# Designing a minibinder against a Meiothermus nucleotidyltransferase family protein

This site poses a problem of mixed chemistry: greasy side chains lie beside acids, bases and exposed backbone, and a binder must cover the former while accommodating the rest. The target is a nucleotidyltransferase family protein from an unclassified Meiothermus, possibly a single domain of it, and the binder has 89 residues.

Target sequence: MEFLSEQKRAALAELCREYGVVRLEVFGSAARGHDFGPDSDVDLLVRFAAGVNLGPWLSRYFELKERLEALLGRRVDLITDGGQLKPRFLEAIRNDRVLLYGEQNQAVA

Starting binder: QSPEEEREIIREGAFFQLYYMSRMRKRRAVPRLSGEEIERLARERARQFLSVIPQQRGLSEEEIDRLFPKLVKLMARMLRAFYRRLAAQ

The predicted pose of the binder on its target:
Amino acid sequence: MEFLSEQKRAALAELCREYGVVRLEVFGSAARGHDFGPDSDVDLLVRFAAGVNLGPWLSRYFELKERLEALLGRRVDLITDGGQLKPRFLEAIRNDRVLLYGEQNQAVA
Amino acid sequence: QSPEEEREIIREGAFFQLYYMSRMRKRRAVPRLSGEEIERLARERARQFLSVIPQQRGLSEEEIDRLFPKLVKLMARMLRAFYRRLAAQ
Repeated sequence: MEFLSEQKRAALAELCREYGVVRLEVFGSAARGHDFGPDSDVDLLVRFAAGVNLGPWLSRYFELKERLEALLGRRVDLITDGGQLKPRFLEAIRNDRVLLYGEQNQAVA
Repeated sequence: QSPEEEREIIREGAFFQLYYMSRMRKRRAVPRLSGEEIERLARERARQFLSVIPQQRGLSEEEIDRLFPKLVKLMARMLRAFYRRLAAQ
């Protein structure tokens, strides 16, 4: 991915650990590549560890978003996967999700 | 959810929306949006907010579905006021 070099991957992992992120994926145009332009936002899907505290007024959520923007050099649209996303949304992005950080799940039939 | 808890969540949603509006105000060129585009953006922001809050508050799907239209209405109203002020400059 052009917006995420090898050096930036290490910094991304550190940032994810600092904020209690257990899974981070890119989706949408940034994941597809072909309709991703120089001013396109990077769509990210984040899952936090159980019990993570995002601070008063979700301050740590916004802090993470801004640090991700600084790291990637692009505006970020940060969506939380807390298990409450609508099935239609999940289906719409099903084939356009790329793992950036987190454990690779074993395929189960 | 009590009416008081619902009002607190709606108020927190307003703060969530204010964050994004403050970021837009800092941009050199803020795009003008149609009424339809404002509604779409309001839905996107409400959806984003509701993806975060259940993890913090333990909301059920029924509670989320009840909150969504209220948040969209609030956030669209906030966006319309924001763009109205920009047009007056």

All structures and effects here come from computer prediction, and none is measured. Each step changes the binder and is compared with the working design, the best one so far.

## Helix 1 and the middle of helix 2

Problem 1. Binder E12 grazes target W57, and binder V52 rests on target L58 and Y61. Is E12D/V52P bad news for predicted binding?

Solution. Neither good nor bad, so the starting design stays. D12 packs on W57 and P52 keeps valine's partners, but the pose shifts and binder F16 leaves target Y61. Gains and losses may cancel.

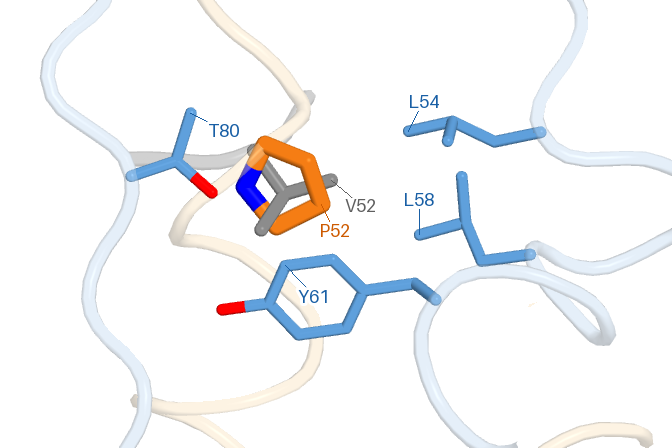
V52P beside target L58 and Y61, with the old side chain gray, the new one orange and target residues blue. Each close-up shows one of several predicted models, with close polar atoms joined by dashes; the text follows the consensus of the predictions, so the two can differ.

Problem 2. Binder R23 forms salt bridges with target E66 and E69, near the like charges of K65 and R75. Is R23F expected to hurt the interaction?

Solution. Yes, and no reliable pose emerges. A neutral ring cannot replace those salt bridges, which may explain the loss.

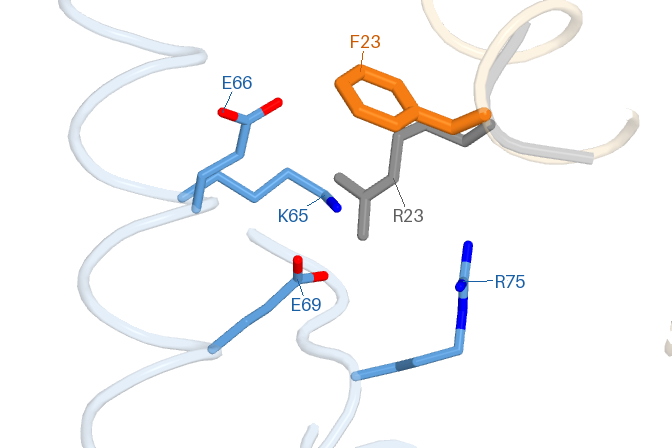
R23F laid onto the earlier pose, near target K65, E66, E69 and R75.

Problem 3. Binder Q56 lies against target L54. Does Q56G leave predicted binding better or worse?

Solution. Worse, with an uncertain pose. Glycine removes the side chain and may also loosen helix 2.

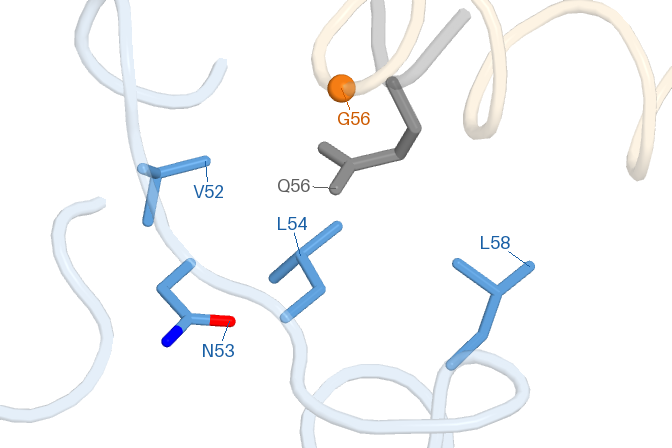
Q56G near target L54 and L58.

Problem 4. Binder F15 packs on target W57, and binder Y20 on target K65. Does F15W/Y20L hurt or help modelled binding?

Solution. It hurts. Without a dependable pose, contacts cannot show which change is responsible.

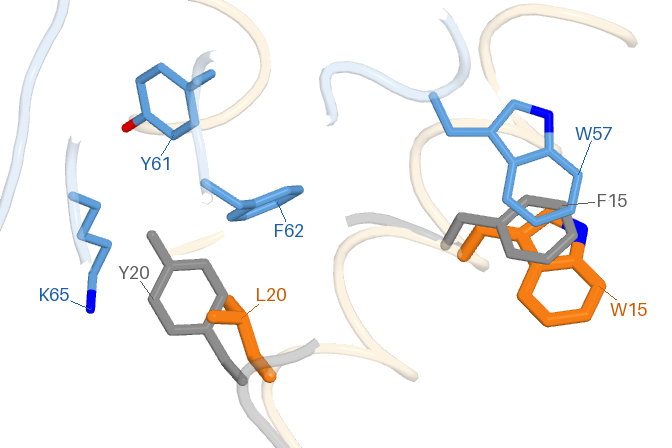
F15W/Y20L laid onto the earlier pose, near target W57, F62 and K65.

## Helix 2 along the target's strands and loops

Problem 5. Binder E44 has no steady partner, and binder Q55 hydrogen-bonds to the backbone of target F48. Would discarding E44K/Q55F mean missing a better predicted binder?

Solution. Yes, a far better one, which becomes the working design. K44 forms a salt bridge with target D77, while F55 packs on target F48, V52, T80 and G82. Charge pairing and burial of a greasy patch could both contribute.

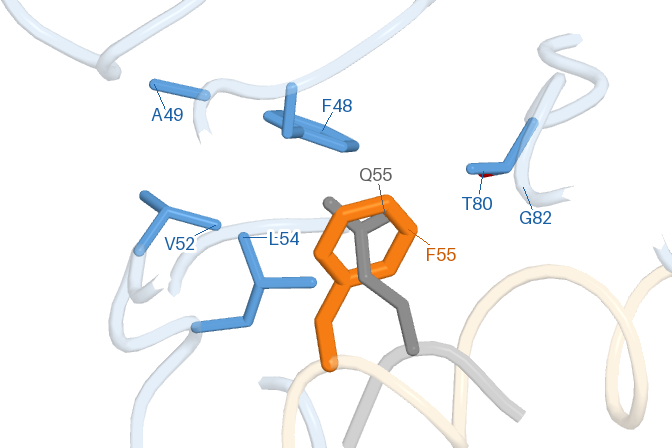
Q55F among target F48, V52, T80 and G82.

Problem 6. Binder Q48 hydrogen-bonds to target D77 and the L78 backbone and packs on I79, while binder P54 skims target Q84. Is Q48W/P54Y bad news for computed binding?

Solution. Yes. W48 packs on target D77 and I79, and Y54 on G82, but the hydrogen bonds disappear, as do the salt bridges from binder K44 and R45 to D77. The added packing seems a poor trade.

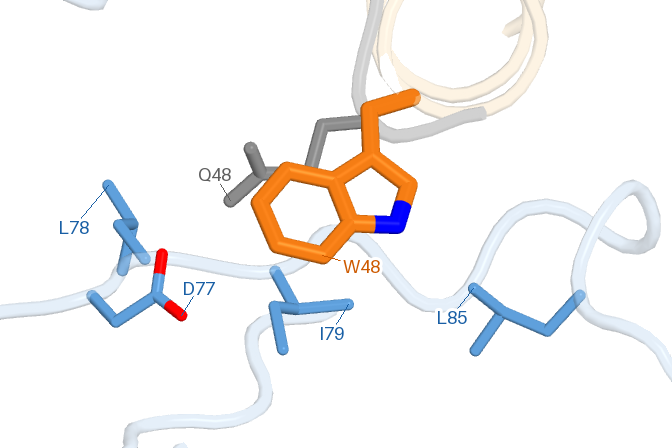
Q48W beside target D77, L78 and I79.

Problem 7. Binder S51 sits against target T80 and hydrogen-bonds to its backbone. Is S51Y predicted to weaken the interaction?

Solution. Yes, severely, and the binder has no convincing placement. Tyrosine is probably too large for so close an approach.

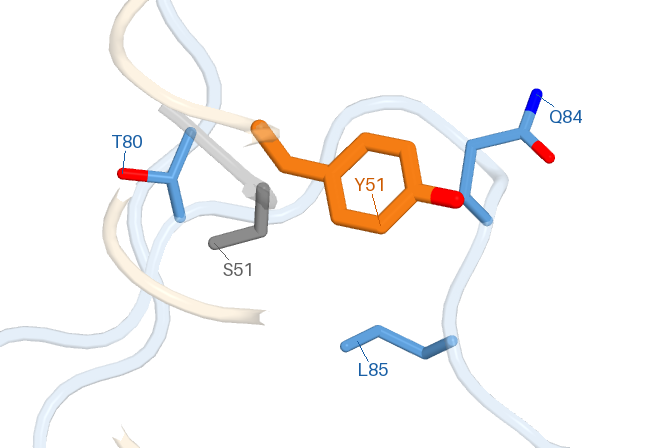
S51Y near target T80, Q84 and L85.

Problem 8. Binder Q56 now hydrogen-bonds to the backbone of target L54 and G55 and packs on L54 and L58; binder I64 touches target Q84. Is modelled binding better or worse with Q56R/I64N?

Solution. Worse. N64 hydrogen-bonds to Q84, but R56 retains only L58. The lost backbone bonds are a plausible cause, though neither change is isolated.

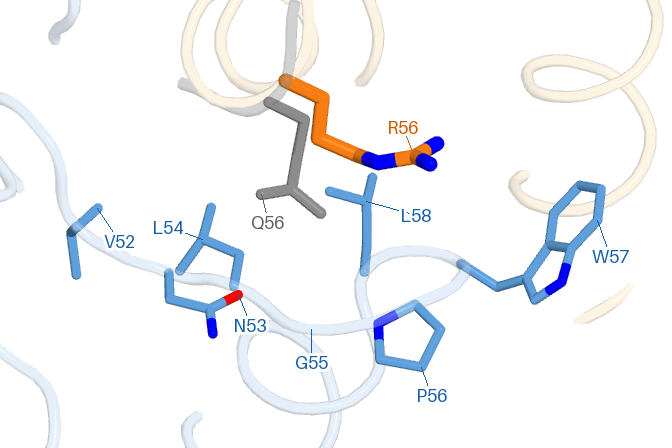
Q56R beside target L54, G55 and L58.

Problem 9. Binder F55 nestles among target F48, V52, T80 and G82. Does F55R hurt or help predicted binding?

Solution. It hurts. R55 keeps F48 and hydrogen-bonds to the target A49 backbone but loses the other partners, suggesting that this patch prefers a hydrophobic ring.

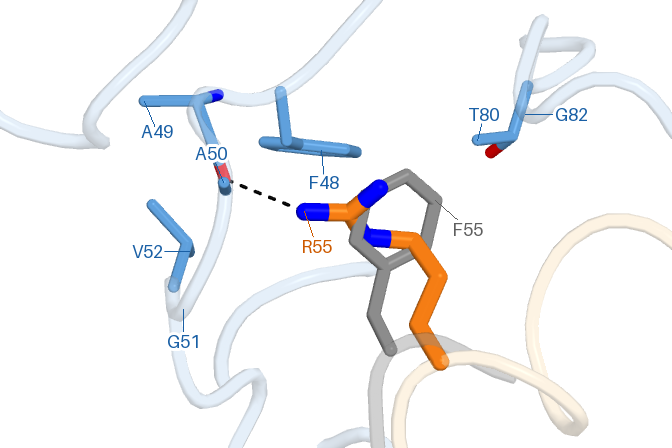
F55R near target F48, A49, V52 and T80.

Problem 10. Binder Q48 and S51 hydrogen-bond to target D77 and the backbone of L78 and T80. Would skipping Q48Y/S51H forfeit a better predicted binder?

Solution. No, it fares far worse and yields no trustworthy pose. The rings may crowd the strand, consistent with steps 6 and 7.

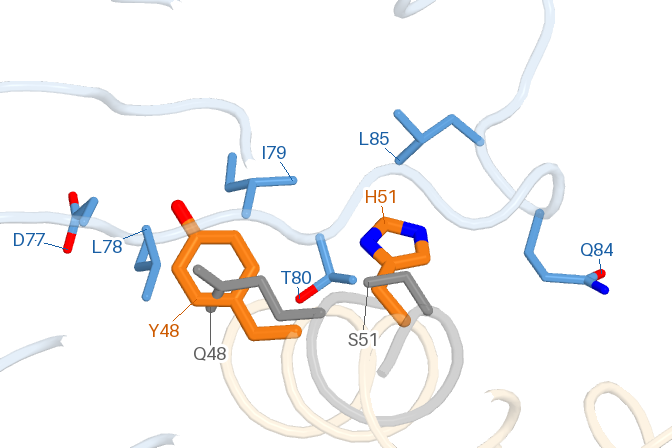
Q48Y/S51H along target D77, L78, I79 and T80.

Problem 11. Binder Q56 bonds to the backbone of target L54 and G55. Is Q56L bad news for expected binding?

Solution. Yes, very. L56 finds no steady contact, and binder F55 loses target V52 and T80. Glutamine's amide, which leucine lacks, apparently anchors this end of the helix.

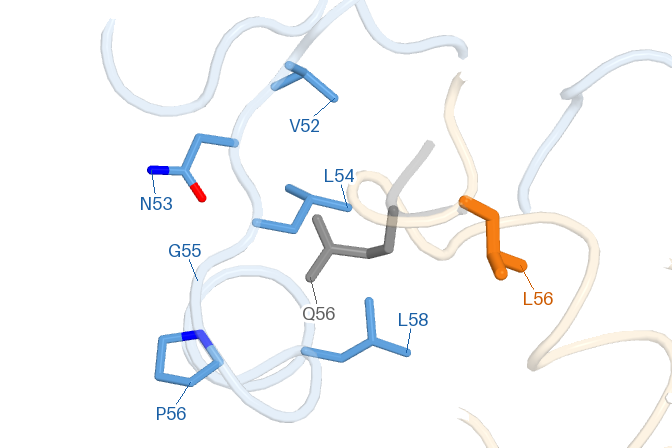
Q56L near target L54, G55 and L58.

## The two flanks of the interface

Problem 12. Binder R47 lies against the like-charged target K86, and binder I64 against target Q84. Is R47I/I64V likely to hurt modelled binding?

Solution. No, it stays about level, and the pair is not kept. I47 only brushes target L85, and V64 has no steady partner. Relief of repulsion may offset lost packing, or both positions may matter little.

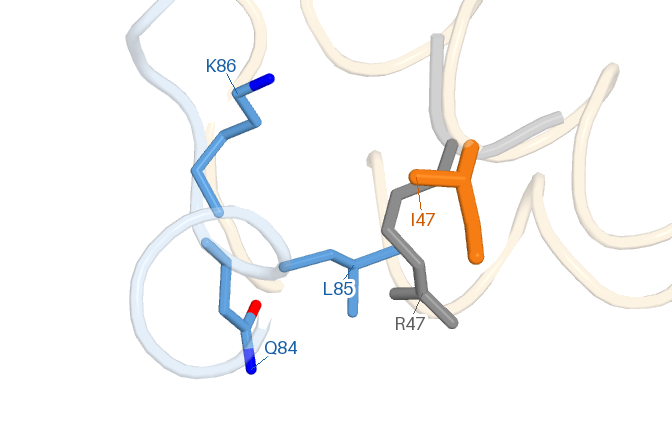
R47I near target Q84, L85 and K86.

Problem 13. Binder R23 pairs with target E66. Does R23L leave computed binding better or worse?

Solution. Worse. L23 makes no lasting contact. As with phenylalanine, the missing positive charge is the likely reason.

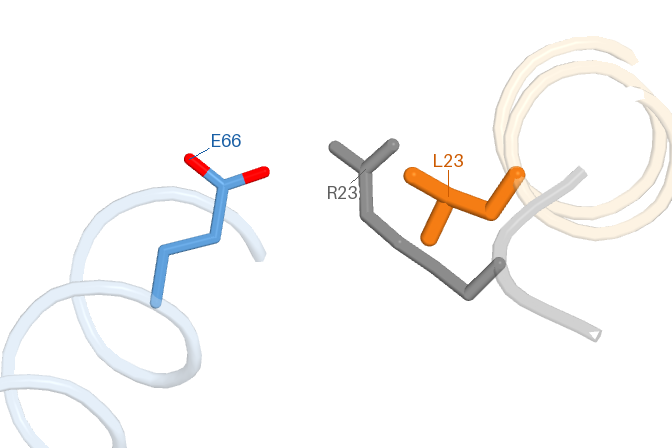
R23L near target E66.

Problem 14. Binder R47 touches target K86, and binder Q48 engages target D77, L78 and I79. Does R47Y/Q48V hurt or help predicted binding?

Solution. It hurts. Y47 packs on target L85 and K86 and bonds to the K86 backbone, but V48 only grazes its neighbours, and binder R45 loses D77. Disrupting the polar network probably outweighs the gain.

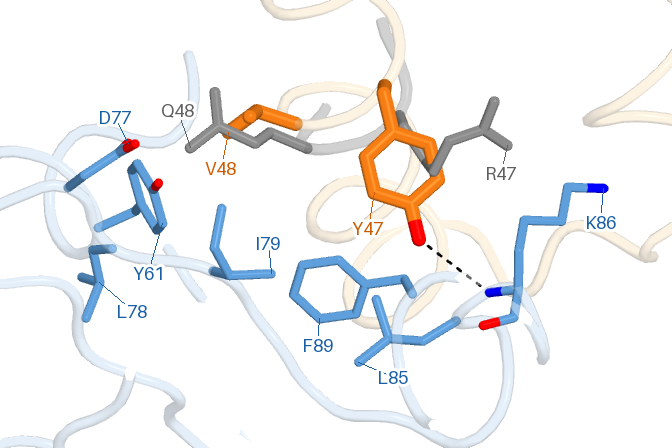
R47Y/Q48V near target D77, I79, L85 and K86.

Problem 15. Binder Y20 packs on target F62 and K65. Would setting Y20L aside mean missing a better predicted binder?

Solution. No, modelled binding declines. L20 keeps only F62, the pose shifts, and binder F16 and Y19 lose contacts. Tyrosine's reach may help seat helix 1.

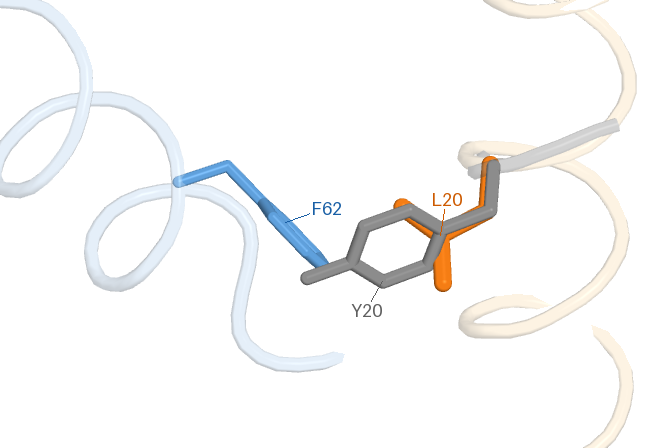
Y20L near target F62, with the old binder laid onto the new pose.

## The middle of helix 2, helix 1 and the loop between

Problem 16. Binder P54 makes glancing contact with target Q84. Is P54A bad news for predicted binding?

Solution. No, it is good news, and it joins the working design. A54 packs on Q84 and binder D65 pairs with target K86, although binder F55 loses some packing. Alanine restores a backbone NH and may let the helix settle better.

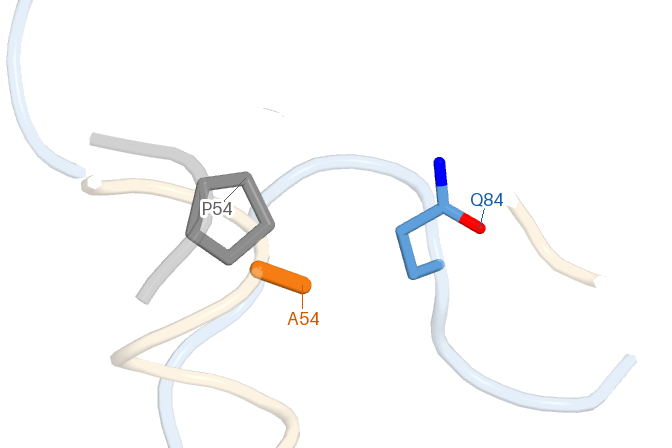
P54A beside target Q84.

Problem 17. Binder R23 now pairs with target E66 and E69, and binder V52 packs on target L58 and Y61. Is R23K/V52A expected to hurt the interaction?

Solution. No, it should help, and both changes are carried forward. K23 keeps E66, and A52 keeps both partners. Binder Q56 bonds to the target G55 backbone, and binder E61 gains target K86. Alanine may allow a closer fit, but the credit cannot be divided.

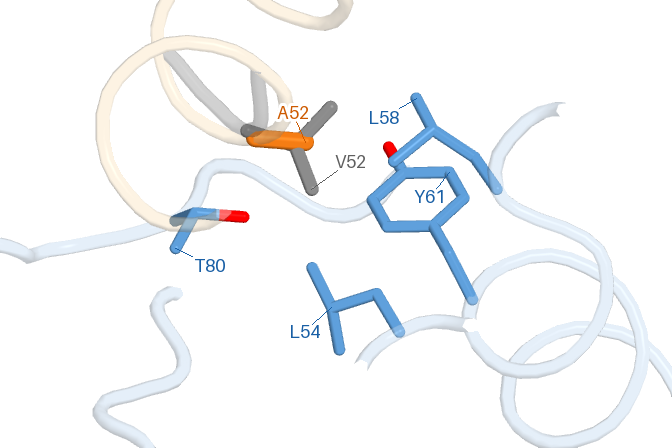
V52A beside target L58 and Y61.

Problem 18. Binder R27 sits near the like-charged target R75, and binder I53 packs on target L58. Is modelled binding better or worse with R27Y/I53M?

Solution. Worse. Y27 scarcely reaches R75, and M53 still packs on L58. These contacts do not explain the decline.

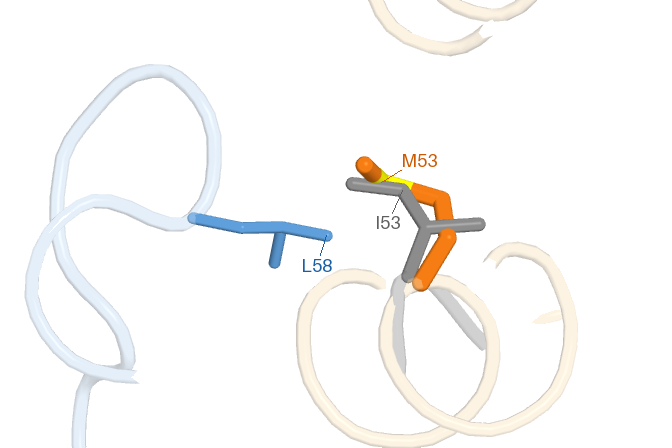
I53M beside target L58.

Problem 19. Binder A29, in a loop, has no steady target contact. Does A29R hurt or help predicted binding?

Solution. Neither, and it is not kept. R29 also finds no partner, presumably because it lies outside the interface.

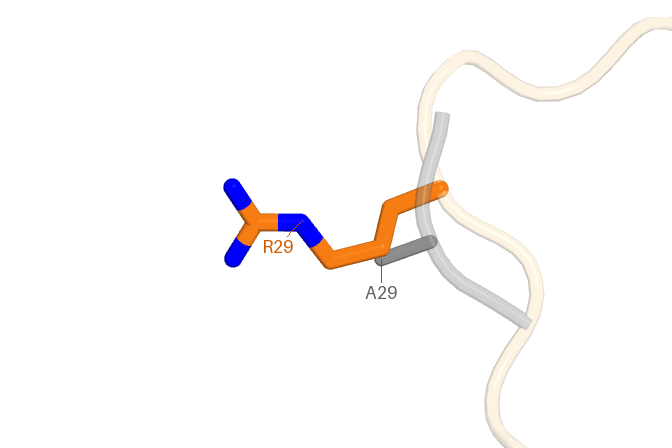
A29R, with no target residue close enough to draw.

## What this target wants

The best design, from step 17, carries R23K/E44K/V52A/P54A/Q55F. Its predicted binding is far better than the start's, with a confidently modelled interface.

Final binder: QSPEEEREIIREGAFFQLYYMSKMRKRRAVPRLSGEEIERLARKRARQFLSAIAFQRGLSEEEIDRLFPKLVKLMARMLRAFYRRLAAQ

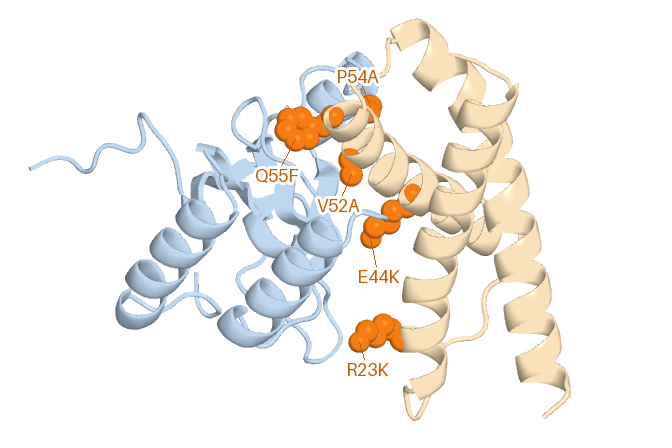
The final complex, with the target pale blue, the binder pale orange and side chains that differ from the start as orange spheres.

The predictions favor aromatic cover of the target's hydrophobic surfaces: binder F15, F16, Y19 and Y20 across target W57, L58, Y61, F62 and K65, and binder F55 against target F48, V52, L54 and T80. They favor positive charge at binder position 23, facing target E66, and the best design also sets K44 and R45 against target D77.

Along helix 2, they favor glutamine at 48 and 56 and a small serine at 51, which hydrogen-bond to target D77 and exposed backbone. Alanine suits 54 and, in combination with K23, position 52.

The predictions argue against rings at 48 or 51, greasy replacements at 23 or 56, arginine at 55 and leucine at 20. Extra packing here seldom seems to repay the loss of a well-placed polar contact.